Redesigning a minibinder for an archaeal RNase P protein, one mutation at a time

The target is Ribonuclease P protein component 2 from Methanomicrobiales, and the binder is a 70-residue minibinder.

Target sequence: MKPLPPTLRENRRYVLARIRPSTIVADERDWHIAISEAVSSLYGDITAAEIHAGTIRQEGAYLIIRCKRGWEDKLSTALTTVRAVHQTPVHLQAISTSGTIKALKKKIRPVITGDEVTCVINGSDHSGIYYADGNIDLIRRDMKGQEVVFLTKDDMESFHATTTKSDGI

Starting design: SRLLNVFQKYYRLLGVAKSKAEKEEILRKGKKAMAKVVKEDGKSMSGKERKKLIEQFNLLVKPMEKDVNQ

Predicted complex (target, then binder):
């Protein structure tokens, strides 16, 4: 396969996103549908066509998404509004942008494990996974859908959230 | 950006809220926190840059309001 001409390579950019929680896997078609819907819902179909989000690749707990040069910030914004991929609740955390996939791959990190916890926010109980780095992924589960909420240690303090390990230890 | 980070936090919290009253409180706090970022970050910006920041704020408020009203 011949490499793309330099001008075509300069006309595209890439966004690296972290998938939360890290165990979610979906095929590239389902990621494309979720992301395209988020972009269109936020900006409308005309702007979505200009962004031209595509060629989505999952690498472990990360996604690499292509867009037209100059649109990477708007794509990154739209990614944060994704709530599910093929009915599986997910949060996409925009990490970085680059002109090359190689530069983004250097930022991919191994998945850290966490403990199942109950997190109380505003008097409401939420199931979640509390990680050693102090971050938490909250998961709301019901018959109609689930939501994933990523909170940092600072977010937990801001909301006066408390946690209790699910196994009572 | 700081604005996007604040938006993400509150938008995710809307997703776990169990009642409309809880969603309305999260929306109120989120809009206030986002407006504070716009005010603070806008002080050091050119008029063109500040206009872009205000436009992003208005754009991001819409999905939050839509979520509360569903």
């Amino acid at each position: 396969m011949k490499p793309l001409p330099p001008t075509l390579r300069e006309n595209r950019r890439y966004v690296l996103a972290r998938i939360r929680p890290s165990t979610i896997v979906a095929d590239e078609r389902d990621w494309h549908i979720a992301i395209s819907e988020a972009v269109s819902s936020l900006y409308g179909d005309i702007t979505a066509a200009e962004i031209h989000a595509g060629t989505i690749r999952q690498e472990g707990a990360y996604l690499i998404i292509r867009c037209k040069r100059g649109w990477e910030d708007k794509l990154s914004t739209a990614l944060t509004t994704v709530r599910a991929v093929h009915q599986t609740p997910v949060h996409l955390q925009a990490i970085s942008t680059s002109g090359t996939i190689k530069a983004l791959k250097k930022k991919i990190r191994p998945v850290i494990t966490g403990d199942e916890v109950t997190c109380v926010i505003n008097g409401s109980d939420h199931s979640g996974i509390y990680y050693a780095d102090g971050n938490i992924d909250l998961i709301r589960r019901d018959m109609k859908g689930q939501e994933v909420v990523f909170l940092t240690k600072d977010d937990m303090e801001s909301f006066h959230a408390t946690t209790t390990k699910s196994d009572g230890i | 950006s700081r604005l996007l980070n604040v938006f993400q936090k509150y938008y995710r919290l809307l997703g776990v809220a169990k009642s409309k009253a809880e969603k309305e409180e999260i929306l109120r706090k989120g809009k206030k926190a986002m407006a504070k970022v716009v005010k603070e970050d806008g002080k050091s910006m050119s008029g063109k840059e500040r206009k872009k920041l205000i436009e992003q704020f208005n754009l991001l408020v819409k999905p939050m309001e839509k979520d509360v009203n569903q």

Every structure, contact and outcome below is a structure prediction model's opinion of the interface; none of it was measured in a lab.

The first mutation to the starting design, which serves as the first working design, is L4K. It is expected to be a much weaker binder, so the working design stays as it is. L4 sits near the start of the binder's first helix, where its side chain rests against the target's T77. With lysine there, the model no longer settles on a placement for the residue. A likely reason is that lysine's charge is costly to bury where a greasy leucine had been, with no acidic partner seen to repay it.

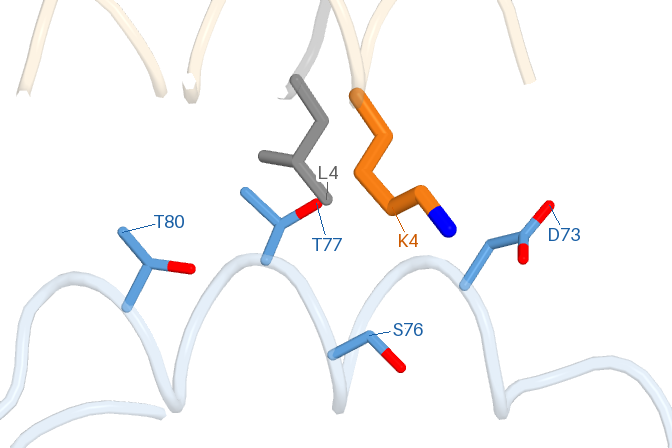
L4K on the binder, with the old side chain in gray, the new one in orange and the target's D73, S76, T77 and T80 in blue. Each close-up shows one of several predicted models, with close polar atoms joined by dashes; only those that persist from model to model count as bonds in the text.

The next design carries K9M, Y11E and K18L together. It is predicted to bind far more weakly than the working design, which is kept. In the working design, K9 forms a salt bridge with the target's D155 and also lies against F159. Y11, on the same helix, packs against T81 and R83 and makes a hydrogen bond to R83 through its own backbone. K18, in the loop after that helix, uses its side chain to hydrogen-bond to the backbone of D125. None of the new residues gets a reliable placement. Methionine and leucine cannot carry the positive charge of the lysines they replace, which may matter beside acidic residues, but the mutations came together and the blame cannot be divided.

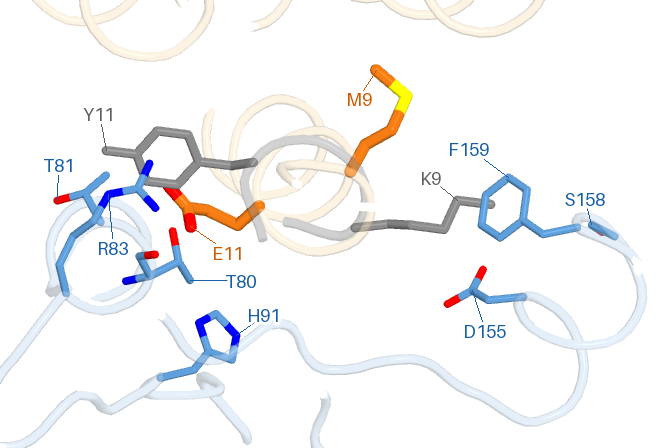
K9M and Y11E on the binder, with the target's T80, T81, R83, H91, D155, S158 and F159.

R12W comes next, again on the first helix. This design is expected to be a stronger binder, and it becomes the working design. R12 had been hydrogen-bonding to the target's H91 and to the backbone of F150, while packing against H91, V149 and F150. W12 gives up those hydrogen bonds and keeps its packing on H91 and V149. Farther along the binder, K29 picks up a hydrogen bond to N122. The broad aromatic ring of tryptophan probably suits a surface that offers a histidine and a valine, enough to make up for the lost polar contacts.

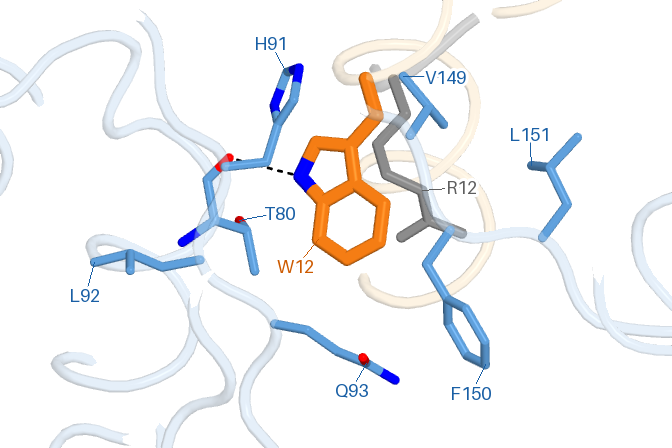
R12W on the binder, with the target's T80, H91, L92, Q93, V149, F150 and L151.

K18M returns to the loop position, this time alone. The model expects a weaker binder, and the working design is unchanged. The hydrogen bond from K18's side chain to the backbone of D125 disappears, and M18 packs against R140 instead. Methionine has no group that can replace lysine's hydrogen bond, which may explain the drop.

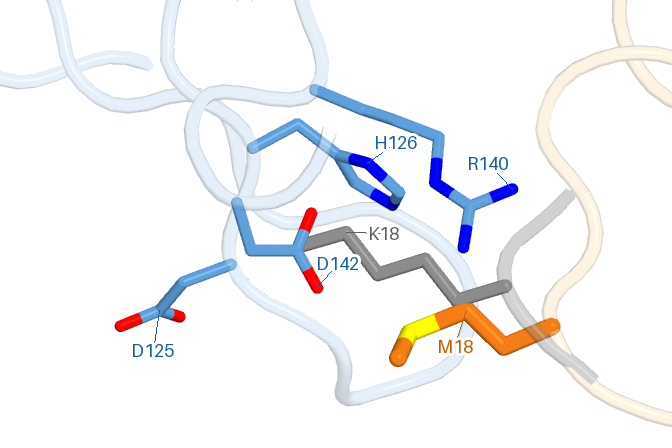
K18M on the binder, with the target's D125, H126, R140 and D142.

E25I changes a residue on the second helix. It, too, is expected to be a weaker binder than the working design, which carries on. E25 has no lasting contact with the target, and I25 only grazes N122. Meanwhile K9 loses its packing on F159. A greasy isoleucine probably gains little from brushing a polar asparagine.

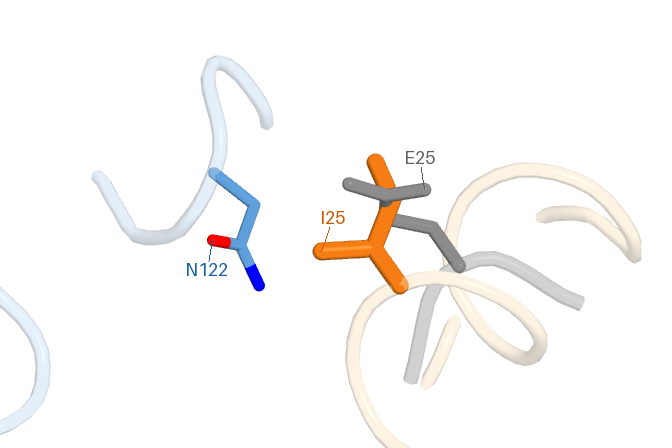
E25I on the binder, with the target's N122.

With Y11H, attention moves back to the first helix. The prediction is a weaker binder, and the working design stays. Tyrosine's packing on T81 and R83 shrinks to a light touch on R83, and the backbone hydrogen bond to R83 is gone. The binder also shifts in its predicted position: Q8 gains a hydrogen bond to the backbone of F150 and W12 reaches I121, while K29 lets go of N122. Histidine's smaller ring probably fills less of the space that tyrosine covered, and the new contacts do not seem to compensate.

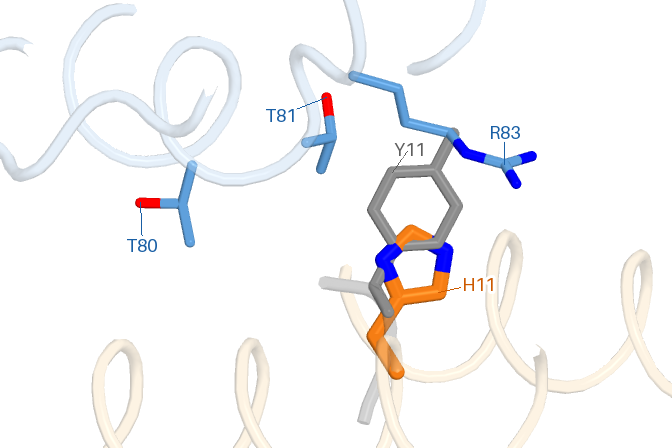
Y11H on the binder, with the target's T80, T81 and R83.

Y11L tries a different side chain at the same position. This design is expected to be a much weaker binder, and the working design is retained. The model cannot place L11 with confidence, so tyrosine's contacts with T81 and R83 have no dependable replacement. Leucine is greasy but has neither an aromatic ring nor a hydroxyl group, which suggests that grease alone is not enough here.

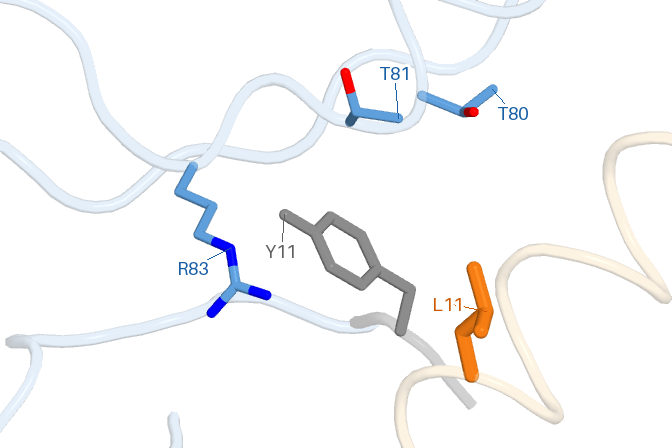
Y11L on the binder, with the target's T80, T81 and R83.

E22N lies on the second helix. It is predicted to make a weaker binder, so the working design does not change. E22 hydrogen-bonds to the target's S124, whereas N22 has no lasting contact, and K29 loses its hydrogen bond to N122 as well. Asparagine's side chain is shorter than glutamate's and may simply fall short.

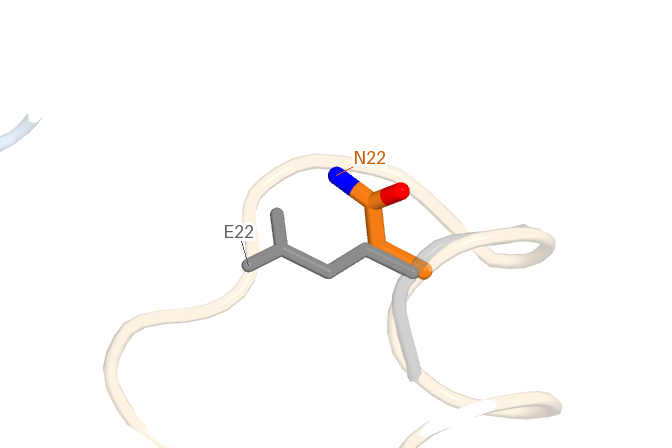
E22N on the binder, with the old binder laid onto the new pose and no target residue close enough to be drawn.

L59V is on the third helix. The resulting design is expected to be a stronger binder and becomes the working design. Both L59 and V59 pack against the target's L42 and Y43, so the listed contacts do not say why the smaller side chain should do better.

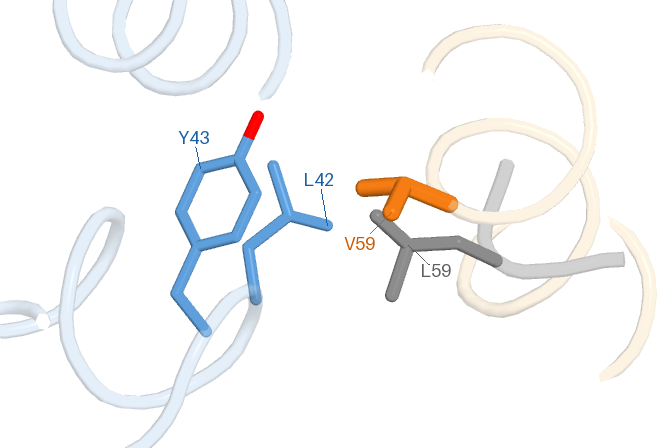
L59V on the binder, with the target's L42 and Y43.

The next design combines L13M, A17M and V59L, the last of which restores the original leucine. It is expected to be a much weaker binder, and V59 stays in the working design. L13, on the first helix, had only skimmed I121, while M13 packs on F159. A17, in the loop, had no lasting contact, and M17 just reaches R140. L59 keeps the packing on L42 and Y43. V16 gains contact with V149, but K9 loses its packing on L151. These changes look too modest to explain so large a drop, and the mutations cannot be judged separately.

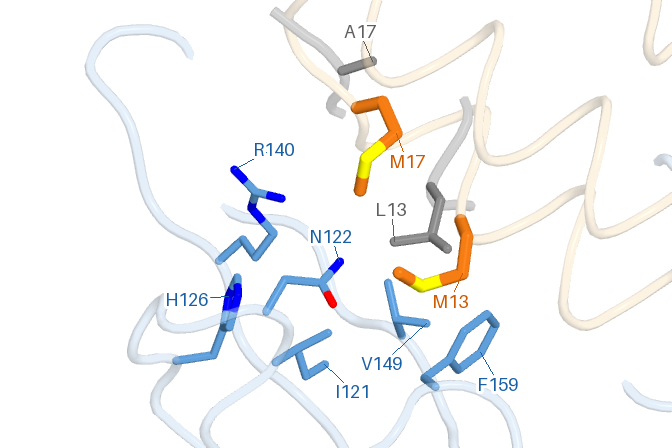
L13M and A17M on the binder, with the target's I121, N122, H126, R140, V149 and F159.

Another combined design has L4I, F7A and D67A. The prediction is again a much weaker binder, and the working design holds. L4 packs on S76, T77 and T80, and F7, one turn along the first helix, packs on T80 and T81. D67, near the end of the third helix, forms a salt bridge with R83. None of the replacements is placed confidently. Alanine is far smaller than phenylalanine and has no charge to offer R83, so either alanine could plausibly hurt, but this design does not show which mutation matters most.

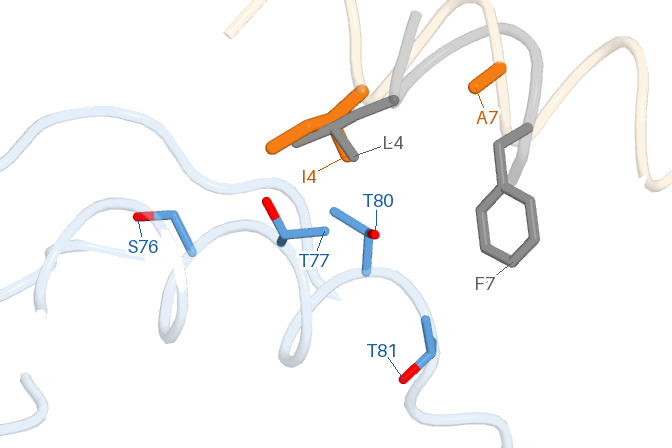
L4I and F7A on the binder, with the target's S76, T77, T80 and T81.

Q56H is a change on the third helix. It is expected to be a weaker binder, leaving the working design in place. H56 keeps the hydrogen bond that Q56 made to T77, and W12 even gains one to H91. V16, however, loses its packing on E147. The contacts do not offer a clear reason for the result.

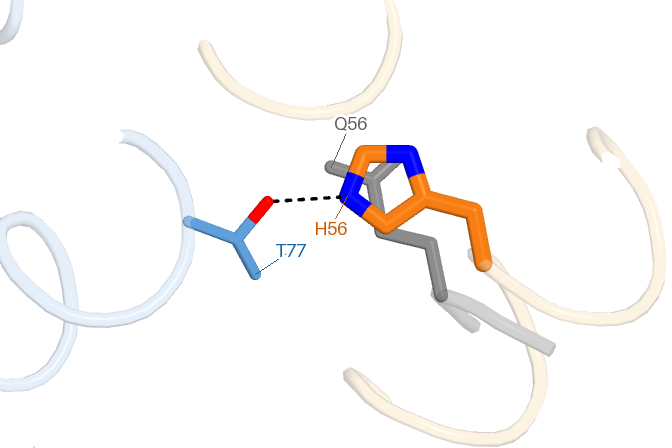
Q56H on the binder, with the target's T77.

L4I now appears by itself. The model ranks it as a weaker binder, and L4 remains in the working design. I4 still packs on T80 but no longer on S76 or T77. W12 also loses H91, and V16 loses E147. Isoleucine is as greasy as leucine but branches closer to the backbone, so shape may be what counts here. The drop is smaller than when L4I came with F7A and D67A, which suggests that it was not the whole of that loss.

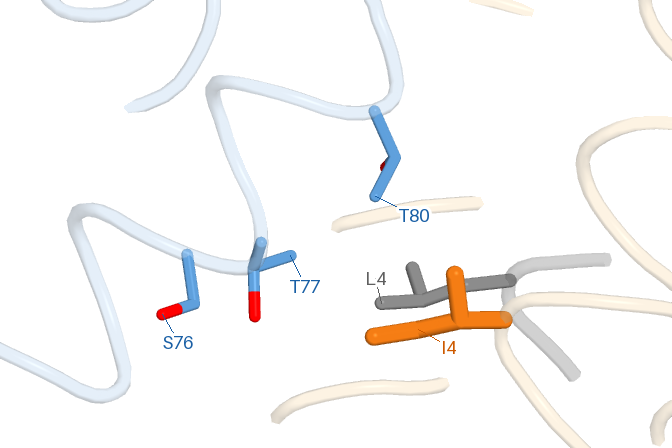
L4I on the binder, with the target's S76, T77 and T80.

L13K, V16R and D67E arrive together. This design is expected to be a stronger binder, and all three mutations enter the working design. L13 had only skimmed I121, and K13 has no lasting contact. V16 had packed on R140 and E147 and made a backbone hydrogen bond to R140; R16 packs on E147 and forms a salt bridge with it. E67 keeps D67's salt bridge with R83. Elsewhere, W12 gains packing on R83, P89 and F150, while K9 loses its contacts with F150, L151 and F159. Arginine's positive charge beside an acidic glutamate is a plausible benefit, but the credit cannot be assigned to any one mutation.

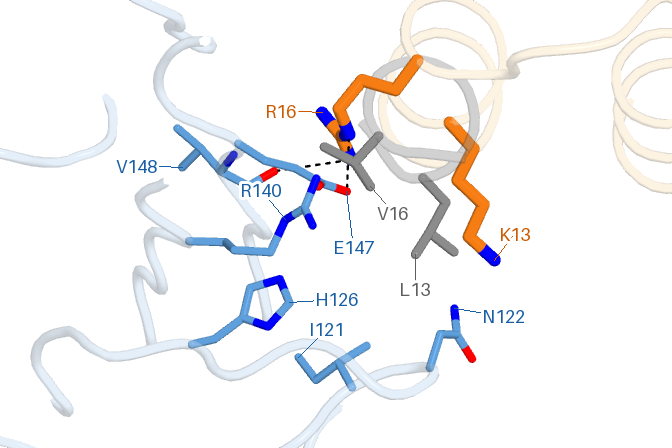
V16R and L13K on the binder, with the target's I121, N122, H126, R140, E147 and V148.

G42L falls on the second helix. It is expected to be a stronger binder and becomes the working design. Neither G42 nor L42 has a lasting contact with the target, but K9 gains both packing on T152 and a hydrogen bond to it. Since glycine tends to loosen helices and leucine favors them, the benefit may come through a steadier binder.

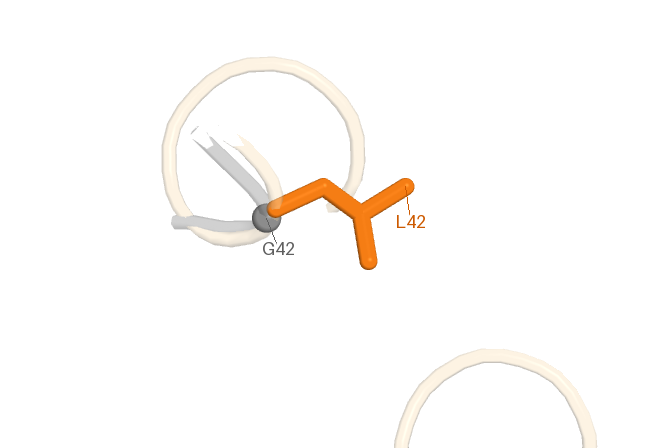
G42L on the binder, with the old binder laid onto the new pose and no target residue close enough to be drawn.

V59S revisits the third helix. It is expected to bind about as strongly as the working design, which is kept. V59 packs on the target's L42 and Y43, whereas S59 makes only slight contact with them, and K9 loses its hydrogen bond to T152. Serine is small and polar, so thinner packing is unsurprising, yet the model sees little overall cost.

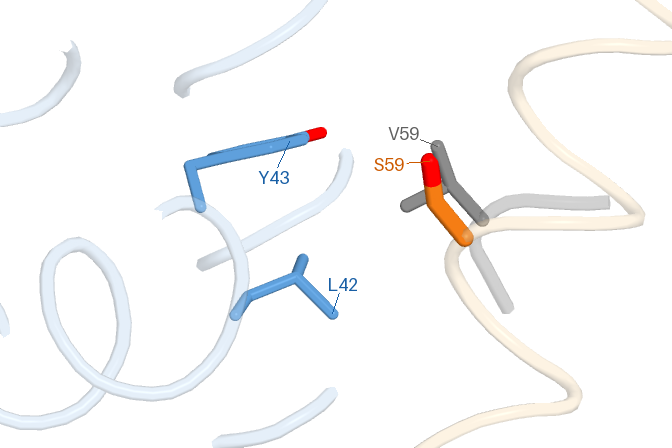
V59S on the binder, with the target's L42 and Y43.

K9R swaps one positively charged side chain for another on the first helix. The design is predicted to be no stronger or weaker than the working design, so K9 stays. R9 keeps the hydrogen bond to T152 and the salt bridge with D155 but loses the packing on T152, while R16 regains a salt bridge with E147. The shared positive charge probably explains why the exchange matters so little.

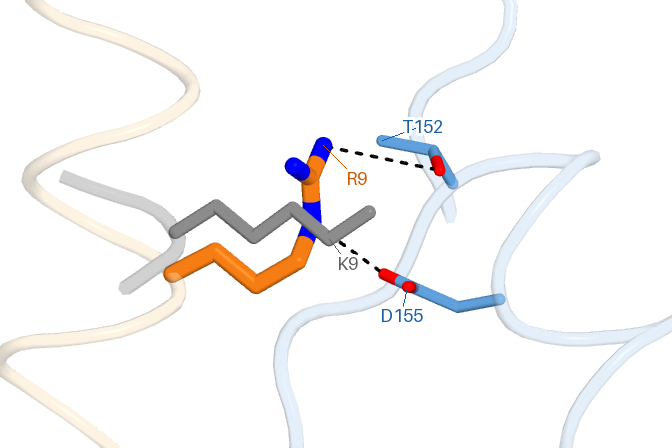
K9R on the binder, with the target's T152 and D155.

The overall best is therefore the design carrying R12W, L59V, L13K, V16R, D67E and G42L, predicted to be a much stronger binder than the starting design.

Final design: SRLLNVFQKYYWKLGRAKSKAEKEEILRKGKKAMAKVVKEDLKSMSGKERKKLIEQFNVLVKPMEKEVNQ

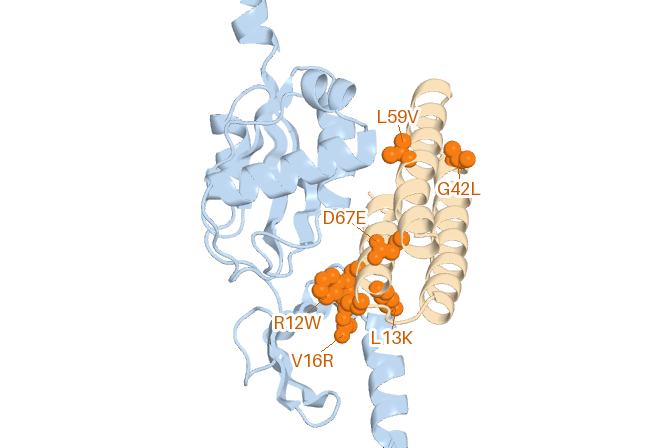
The whole final complex, with the target in pale blue, the binder in pale orange and the side chains that differ from the start as orange spheres.

What does this target want from a binder? The predictions favor a first helix that does most of the work. Position 4 calls for leucine against T77 and T80: isoleucine is expected to be weaker, and lysine much weaker. F7 packs beside it on T80 and T81, and losing that bulk is a risk, though alanine was tried only in company. Position 11 favors tyrosine against T81 and R83; histidine, leucine and, in a combined design, glutamate all fare worse. Position 12 favors tryptophan over arginine, and it ends up against P89, H91 and F150.

Charge matters around these contacts. Position 9 wants a positive side chain facing D155, with lysine and arginine about equal. K13 also pairs with D155 in the final design, and arginine at 16 can pair with E147, though that contact comes and goes and both arrived in a combined design. On the third helix, an acidic residue at 67 answers R83, and Q56, which bonds to T77, is better left alone than changed to histidine. Position 59, facing L42 and Y43, is more forgiving: valine is favored over leucine, and serine is about level with valine.

The edges deserve care too. Replacing K18 or E22, each with its own polar contact in earlier designs, is expected to weaken binding, as is putting isoleucine at 25. The predictions favor keeping grease and aromatic rings where the first helix meets the threonines and F150, matching charges to D155, E147 and R83, and not adding greasy side chains at the polar edge.